Substitutions in a nanobody directed at a Eubacteriales head decoration protein

The target was a head decoration protein from Eubacteriales, or possibly one domain of it, with this sequence: MKVEKGKLIKESLNILASEKFTAFTYTVPASKGEMVEGRKIVKAGTILPENDATAKGVLLDDVDVTNGDNLGALIEQGFILKDRLPIAPATEAITALKQITFK

The site comprised two stretches of beta strand and the neighbouring loops, mixing hydrophobic side chains with polar and charged ones. The starting binder was a 124-residue nanobody (VHH): QVQLQQSGGGLVQAGGSLRLSCAASGRTSSIHTIGWFRQAPGKEREFVGGINLRDGSATYADSVRGRFTISRDDAKATVYLQMNSLKPEDTAVYYCATLVVRVYGGYPRSPLIWGQGTQVTVSS

Co-folded model of the target and the binder:
């Protein structure tokens, strides 16, 4: 019997090009959420706090904010697949995120 | 590994105050944010407030803003929720939480780590 990874239990998109990254805990604001099948979700790959020169990182996983803000992991250093992001990174955000390489 | 141990809580009359504590142990240097949540009977768990441990800044749900204050004692690795002007609708089990990034099966995951919960009951 063999235990396999990659089961299709969860449909979250993996935005990382490499397992080499660092992230920090961030309070994800409910105002950044969008409705998905009765839940308010901030999608993985969202640049926070804004997709501009103030960017601090890229959200690692979907975060459910239906009942207010919630904790999420913000990638601050690593390699990110830009085509898997819900919104393309703005030039100013790429510049601000000095430790992230967008591929 | 990170563990969160809660204390405080109990029964208080409306208008009263309580302070909840959340003590972190283990690899606490990796904790950058502690959040407070609550769950009233028959409702989903909801955000109360959170504190950024790097700069001490805090945010609050609208329902508690001005009445609740989050603070910290870095020497004790402890975060506090000061609850003032309590109302019966504040009755709930209160939880603190943090987030730990893990790689599971080659895929990164960021599960929440929860304290054990503390009952707060506000009588009218």
């Amino acid at each position: 019997m063999k235990v396999e990874k990659g089961k299709l239990i969860k449909e979250s998109l993996n935005i990382l090009a490499s397992e080499k990254f660092t992230a920090f805990t961030y309070t994800v604001p409910a105002s950044k959420g969008e409705m998905v099948e009765g839940r308010k979700i901030v999608k993985a790959g969202t640049i926070l706090p804004e997709n501009d020169a103030t960017a601090k990182g890229v959200l690692l996983d979907d975060v459910d904010v239906t009942n207010g803000d919630n904790l999420g992991a913000l990638i601050e250093q690593g390699f990110i697949l830009k085509d898997r992001l819900p919104i393309a990174p703005a030039t100013e955000a790429i510049t601000a995120l000095k430790q992230i390489t967008f591929k | 590994q990170v563990q969160l141990q809660q204390s405080g809580g109990g029964l208080v009359q409306a208008g009263g105050s309580l302070r909840l504590s959340c003590a972190a142990s283990g690899r606490t240097s990796s904790i950058h944010t502690i959040g407070w949540f609550r769950q009233a009977p028959g409702k989903e768990r909801e955000f109360v407030g959170g504190i950024n441990l790097r700069d001490g800044s805090a945010t609050y749900a609208d329902s508690v803003r001005g009445r609740f204050t989050i603070s910290r004692d870095d020497a004790k690795a402890t975060v506090y929720l000061q609850m003032n002007s309590l109302k019966p609708e504040d009755t709930a089990v209160y939880y603190c939480a943090t987030l730990v990034v893990r790689v599971y099966g080659g895929y990164p995951r960021s599960p929440l780590i929860w304290g054990q919960g503390t009952q707060v009951t506000v009588s009218s």

All structures and binding effects reported here were computed, and none was measured. Residues are numbered sequentially along each chain rather than by an antibody scheme. Every substitution was in the binder, and each candidate was made from and compared with the best design so far, called the parent.

In the starting model, binder Thr33 in CDR1 and Leu99 in CDR3 met target Thr25, and Leu99 also lay against target Leu71, Gly72 and Ala73. Further along CDR3, Pro108 covered target Leu16, Phe21 and Leu60, and Ser110 hydrogen-bonded to target Asp61. Framework residues Glu44, Arg45 and Phe47 held the target loop around Asn67.

In our computational screen, p.Gly35Tyr + p.Gly106Met was predicted to weaken binding greatly. Gly35 in CDR1 had only grazed target Leu71, as Gly106 in CDR3 had grazed target Glu19. The candidate could not be placed reliably on the target, so its contacts were unknown. Large side chains may have crowded spaces that suited glycine, but the effects of the two substitutions could not be separated.

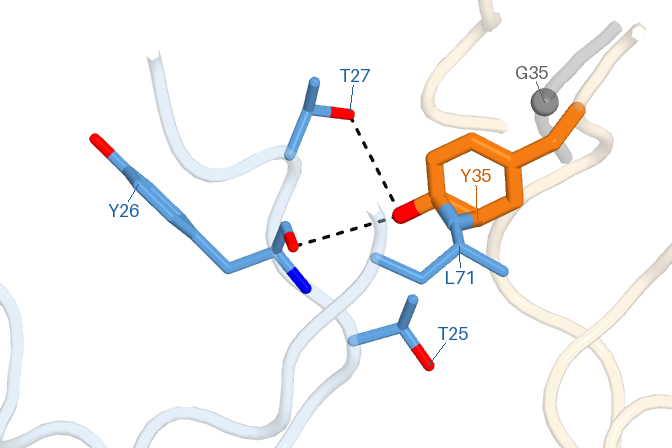
The p.Gly35Tyr substitution beside target Thr25, Tyr26, Thr27 and Leu71, with the old residue in gray, the new one in orange and target residues in blue. In every panel, a dashed line is a polar contact in that particular model; only those that persist from model to model count as bonds in the text.

Predicted binding after p.Tyr107Lys was about the same. At this CDR3 position, tyrosine had brushed target Asn14, whereas lysine brushed target Glu11. The opposite charges formed no salt bridge, so one marginal contact appeared simply to replace another. The starting design remained the parent.

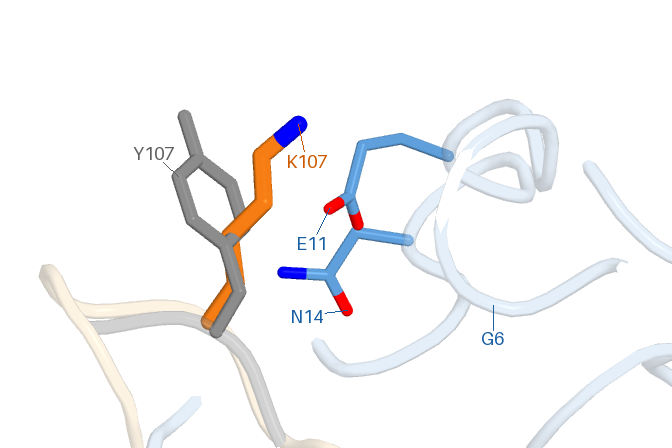
The p.Tyr107Lys substitution with target Gly6, Glu11 and Asn14.

For p.Gly105Glu + p.Pro108Phe + p.Ser110Tyr, all in CDR3, the finding was that modelled binding deteriorated. Position 105 stayed clear of the target. Phe108 retained target Leu16 and Phe21 and reached Ile9 and Glu19, but left Leu60. Tyr110 rested on target Leu60 and Asp61 and still hydrogen-bonded to the aspartate, though the backbone bond made by serine was gone. Binder Arg54 also lost target Phe24. The aromatic rings may have found new partners at the expense of the loop's fit.

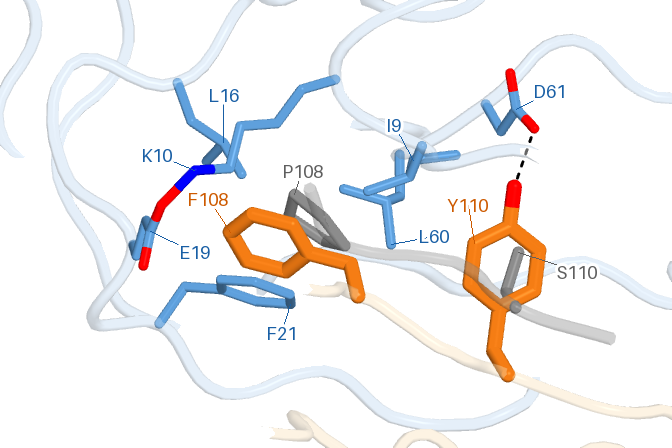
The p.Pro108Phe + p.Ser110Tyr substitutions among target Ile9, Leu16, Glu19, Phe21, Leu60 and Asp61.

The computed effect of p.Thr33Phe + p.Leu99Asp was to weaken binding sharply, and no dependable model of the complex emerged. Thr33 had hydrogen-bonded to the backbone of target Thr25, and Leu99 had covered the largely nonpolar surface beside it. Burying a carboxylate there would probably be costly, although the bulk of phenylalanine could also have contributed.

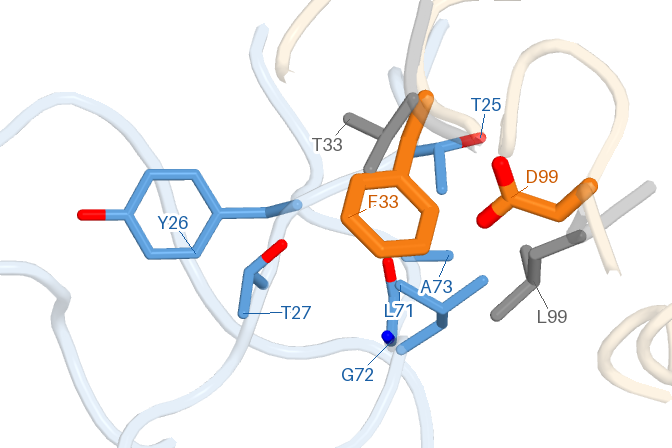
The p.Thr33Phe + p.Leu99Asp candidate laid onto the parent's pose, with target Thr25 to Thr27 and Leu71 to Ala73.

The binder bearing p.Gly35Val + p.Leu99Ile fell far short of the parent in predicted binding. Val35 pressed against target Leu71. Ile99 still touched target Thr25 and Gly72 but lost Leu71, Ala73 and the backbone hydrogen bond to Thr25. Both new side chains branch next to the backbone, and either might have kept the binder from settling closely on the strands.

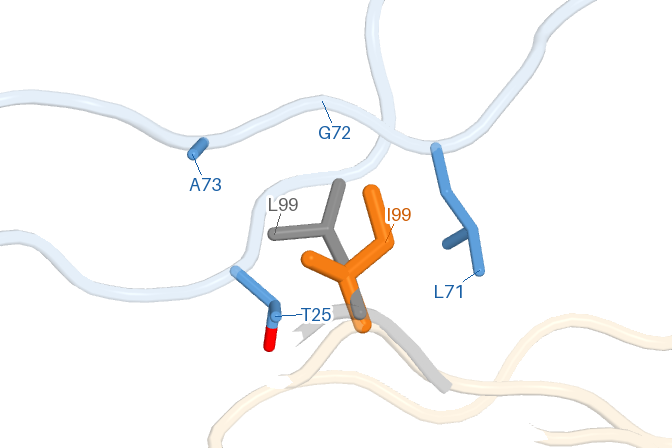
The p.Leu99Ile substitution with target Thr25, Leu71, Gly72 and Ala73.

Following p.Arg54Ile + p.Tyr107His + p.Pro108Leu, the target was expected to be bound about as well as by the parent. Position 54 in CDR2 lost target Phe24, His107 made no lasting contact, and Leu108 retained only target Leu60. Meanwhile, binder His32 and Thr33 gained backbone hydrogen bonds to target Thr25, and binder Val101 reached target Leu60. These gains may have offset the losses, and the substitutions were not kept.

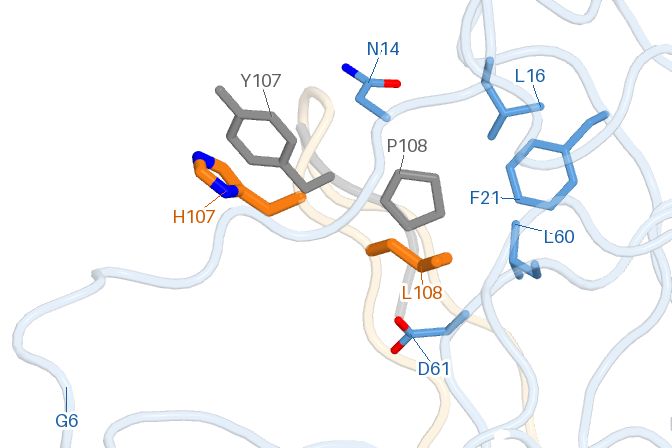
The p.Tyr107His + p.Pro108Leu substitutions with target Asn14, Leu16, Phe21, Leu60 and Asp61.

In the screen, p.Ala97Val was predicted to weaken binding. At the base of CDR3, alanine had scarcely reached target Leu71. Valine packed against it, but binder Leu112 lost its own contact with that leucine. The larger side chain thus seemed to displace an existing partner in an already occupied space.

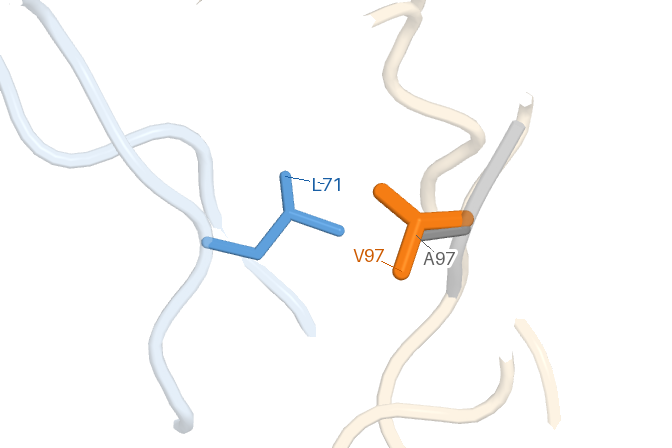
The p.Ala97Val substitution beside target Leu71.

Modelled binding after p.Gly35Ser was much weaker. Serine made fuller contact with target Leu71 than glycine had, and binder Glu44 gained packing against target Asn67, so the contacts alone did not explain the loss. This candidate did isolate position 35, suggesting that even a small side chain was poorly accommodated there or that the backbone needed the flexibility of glycine.

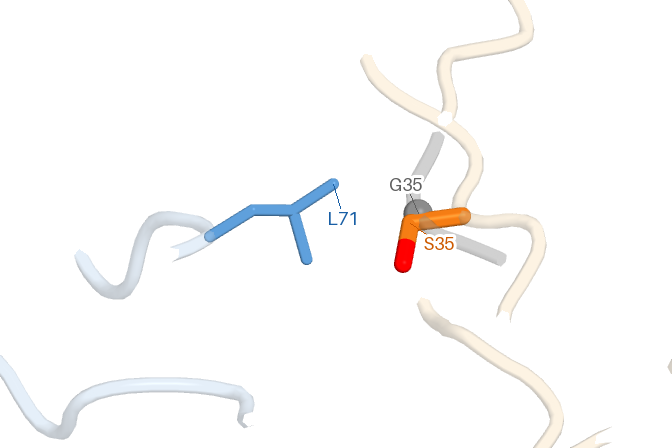
The p.Gly35Ser substitution beside target Leu71.

For p.Arg109Asn + p.Ser110Gly in CDR3, the result was that predicted binding held steady. Asn109 only skimmed target Asp61, as arginine had, while Gly110 gave up serine's hydrogen bonds to that residue. Binder Thr33 gained hydrogen bonding to target Thr25. The bonds made by Ser110 therefore appeared dispensable or replaceable in this setting. The parent was retained.

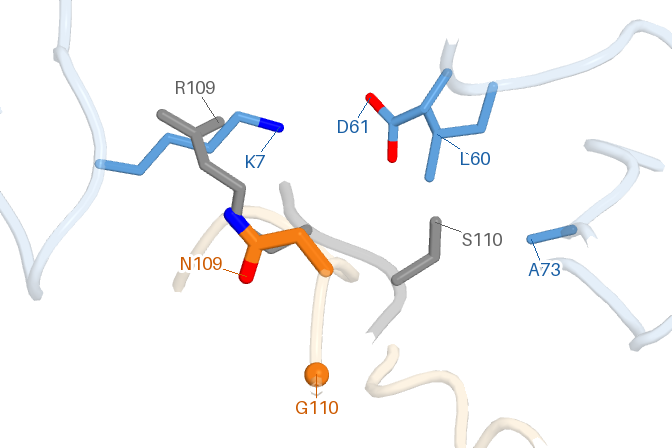
The p.Arg109Asn + p.Ser110Gly substitutions with target Lys7, Leu60, Asp61 and Ala73.

What p.Thr33Ile + p.Asn52Asp did to computed binding was strengthen it, and this candidate became the parent. Isoleucine gave up threonine's hydrogen bond to the target backbone but spread its packing from target Thr25 to Tyr26 and Leu71. Binder Arg54 and Leu99 lost their packing against target Phe24 and Thr25, respectively. Position 52 in CDR2 had no stable target contact before or after. Broader hydrophobic coverage by Ile33 was a plausible explanation, but an indirect contribution from Asp52 could not be excluded.

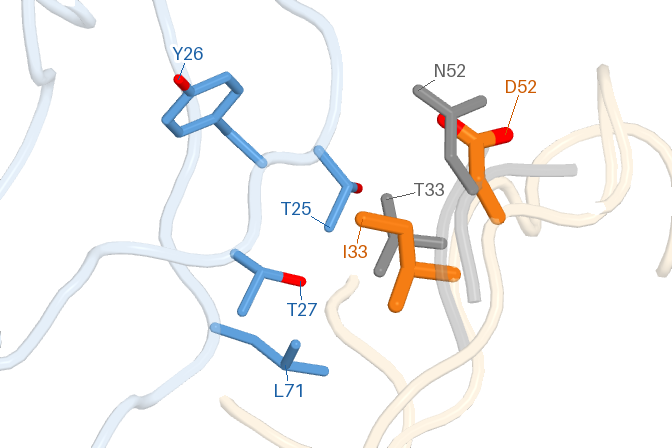
The p.Thr33Ile + p.Asn52Asp substitutions with target Thr25, Tyr26, Thr27 and Leu71.

The binder bearing p.Ile33Val + p.Arg54Trp + p.Pro108Glu was predicted to perform like the new parent and was not carried forward. The shorter Val33 reached only target Thr25, and Trp54 and Glu108 lost their predecessors' light contacts with target Phe24 and Asp61. The binder shifted, gaining a backbone hydrogen bond from Leu99 to target Thr25 and packing from Arg109 against target Asp61. That adjustment may have compensated for the reduced coverage.

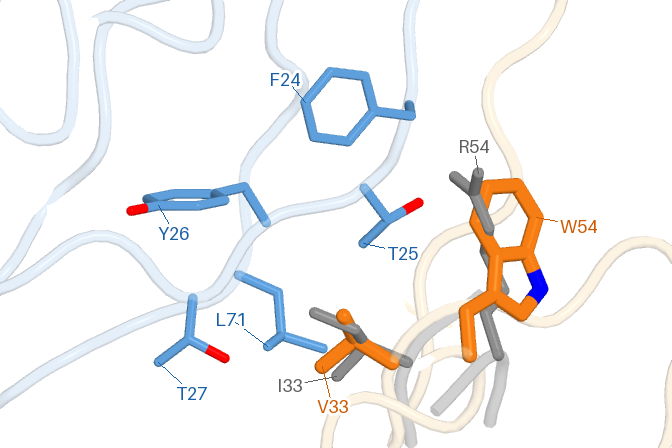
The p.Ile33Val + p.Arg54Trp substitutions with target Phe24 to Thr27 and Leu71.

Following p.Gly35Pro + p.Arg54Glu + p.Thr98Ile, the target was expected to be bound far less well than by the parent. Gly35 and the CDR3 residue Thr98 had lain at the edge of target Leu71, and Arg54 at the edge of target Phe24. No trustworthy bound arrangement was obtained. Proline adds bulk and restricts the backbone, so the result was consistent with the earlier losses at position 35, although the other substitutions may have shared responsibility.

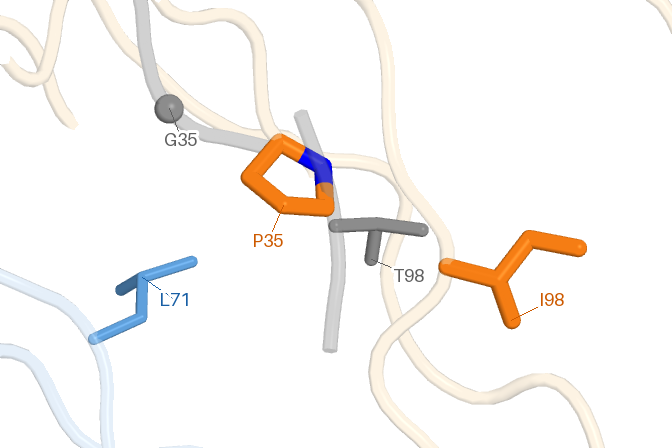
The p.Gly35Pro + p.Thr98Ile substitutions around target Leu71.

In the screen, p.Ser110Tyr alone was predicted to weaken binding. Tyrosine exchanged the hydrogen bonds to target Asp61 for packing against target Phe21, Ala23, Leu60 and Ala73. Binder Val101 lost target Phe21, and binder His32 lost its hold on target Thr25. Because glycine had been tolerated at position 110 in an earlier pair, disturbance by the bulky ring was a likelier cause than the missing bonds to Asp61 alone.

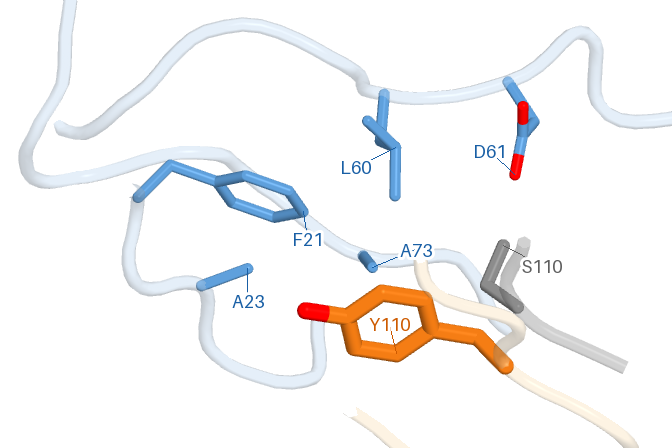
The p.Ser110Tyr substitution with target Phe21, Ala23, Leu60, Asp61 and Ala73.

Predicted binding after p.Tyr107Arg was stronger, and the substitution was carried forward. Where tyrosine had only grazed target Asn14, arginine hydrogen-bonded to the backbone of target Ser12. Binder Leu99 also recovered its packing against target Thr25. Lysine had brought no gain here, albeit in an earlier parent, which suggested that the reach and hydrogen-bonding geometry of the guanidinium group mattered more than positive charge alone.

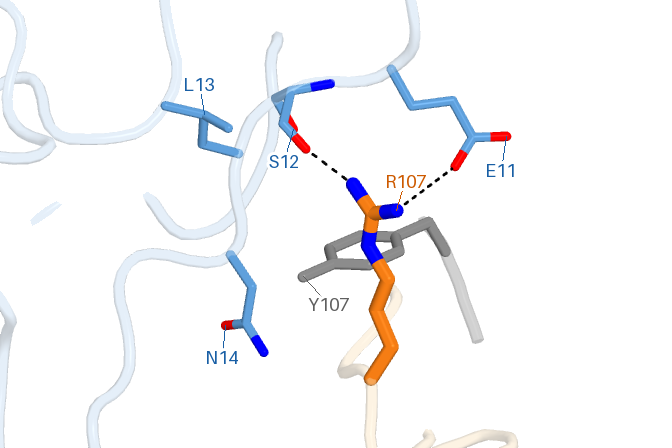
The p.Tyr107Arg substitution, with the old binder laid onto the new pose beside target Glu11, Ser12, Leu13 and Asn14.

For p.His32Glu + p.Tyr104Val + p.Pro111Val, the finding was that modelled binding improved, making this candidate the parent. Glu32 in CDR1 preserved histidine's packing against target Phe24 and Thr25 and its bond to the Thr25 backbone, and added a hydrogen bond to the threonine side chain. A carboxylate is a good acceptor for such a hydroxyl. Positions 104 and 111 remained off the target, but CDR3 contacts changed: Val101 moved from target Phe21 to Leu60, Pro108 traded target Leu60 for Glu19, and Arg109 approached target Lys2. The gain could have come from the new bond, the adjusted loop or both.

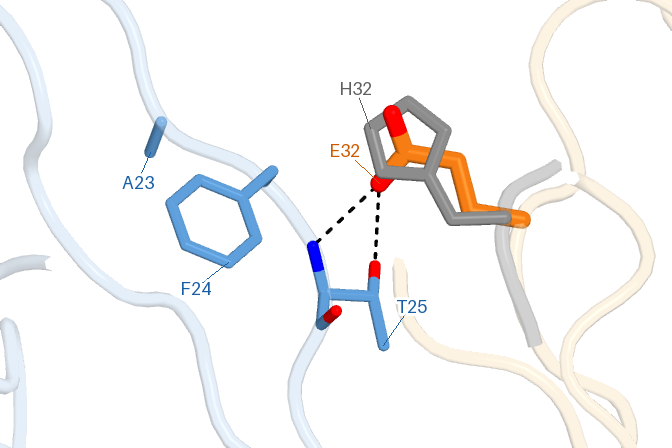
The p.His32Glu substitution with target Ala23, Phe24 and Thr25.

The computed effect of p.Ile33Ser + p.Leu99Phe + p.Gly106Phe was to weaken binding greatly. Ser33 hydrogen-bonded to target Thr25 but no longer covered Tyr26 or Leu71. Phe99 lost target Ala73, and Phe106 found no lasting partner. Binder Glu32 lost its packing against target Phe24 and its hydrogen bonds to Thr25, and new contacts from binder Phe47, Arg54 and Thr59 evidently did not compensate. Shrinking one central side chain while enlarging another may have spoiled the fit against the strands.

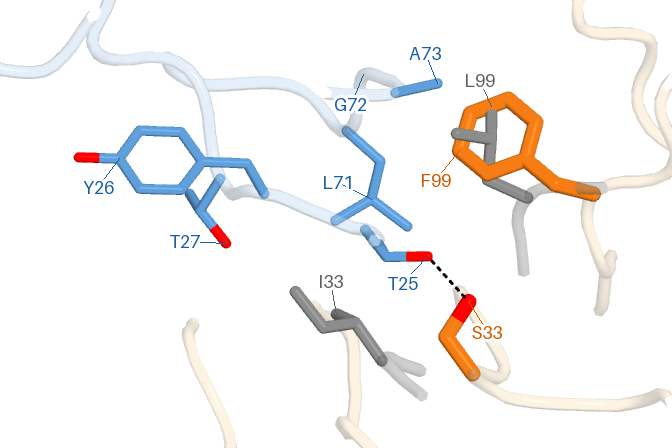
The p.Ile33Ser + p.Leu99Phe substitutions with target Thr25 to Thr27 and Leu71 to Ala73.

The binder bearing p.Arg109Lys performed like the parent in the predictions, and arginine was retained. Arg109 had formed salt bridges with target Glu11 and Asp61 while lying near the like charge of target Lys2. Lysine made only glancing contact with target Glu11, Leu60 and Asp61. Lost attraction may have been balanced by relief from repulsion, or the salt bridges may have contributed little.

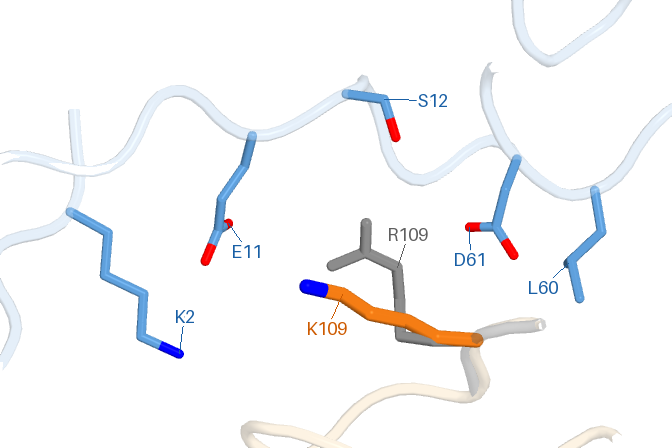
The p.Arg109Lys substitution with target Lys2, Glu11, Ser12, Leu60 and Asp61.

The best design overall carried p.His32Glu + p.Thr33Ile + p.Asn52Asp + p.Tyr104Val + p.Tyr107Arg + p.Pro111Val. It was predicted to bind far better than the starting nanobody, and its interface was modelled with confidence. Its sequence was: QVQLQQSGGGLVQAGGSLRLSCAASGRTSSIEIIGWFRQAPGKEREFVGGIDLRDGSATYADSVRGRFTISRDDAKATVYLQMNSLKPEDTAVYYCATLVVRVVGGRPRSVLIWGQGTQVTVSS

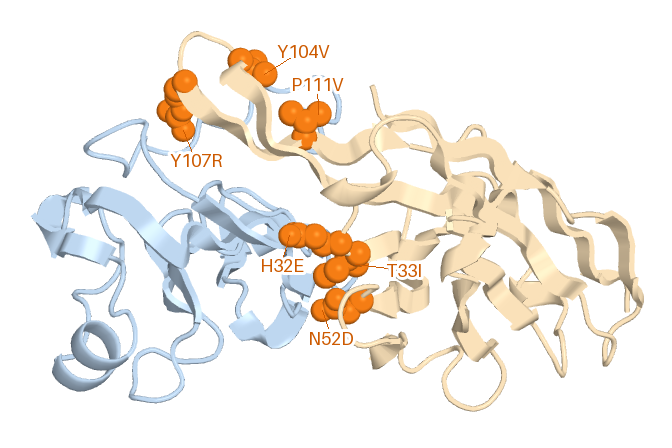
The whole final complex, with the target in pale blue, the binder in pale orange and the side chains that differ from the start as orange spheres.

Taken together, the predictions favored a binder that fitted closely over target Thr25 and Leu71. Its centre comprised a hydrogen-bond acceptor such as glutamate at position 32, a medium aliphatic side chain such as isoleucine at 33, glycine at 35, a small alanine at 97 and leucine at 99, although positions 32, 33 and 99 were only ever varied alongside others. At position 107 they favored arginine, which in the final model hydrogen-bonded to target Ser12, lay against Asn14 and formed a salt bridge with Asp61. Framework residues Glu44, Arg45 and Phe47 still held the target's Asn67 loop, with Glu44 paired to target Arg39, but were never varied. Binder positions 54, 108 and 109 appeared more permissive. The predictions disfavored added bulk at 35 or 97, tyrosine at 110 and every combination that replaced Leu99, even when the new side chains made contacts of their own.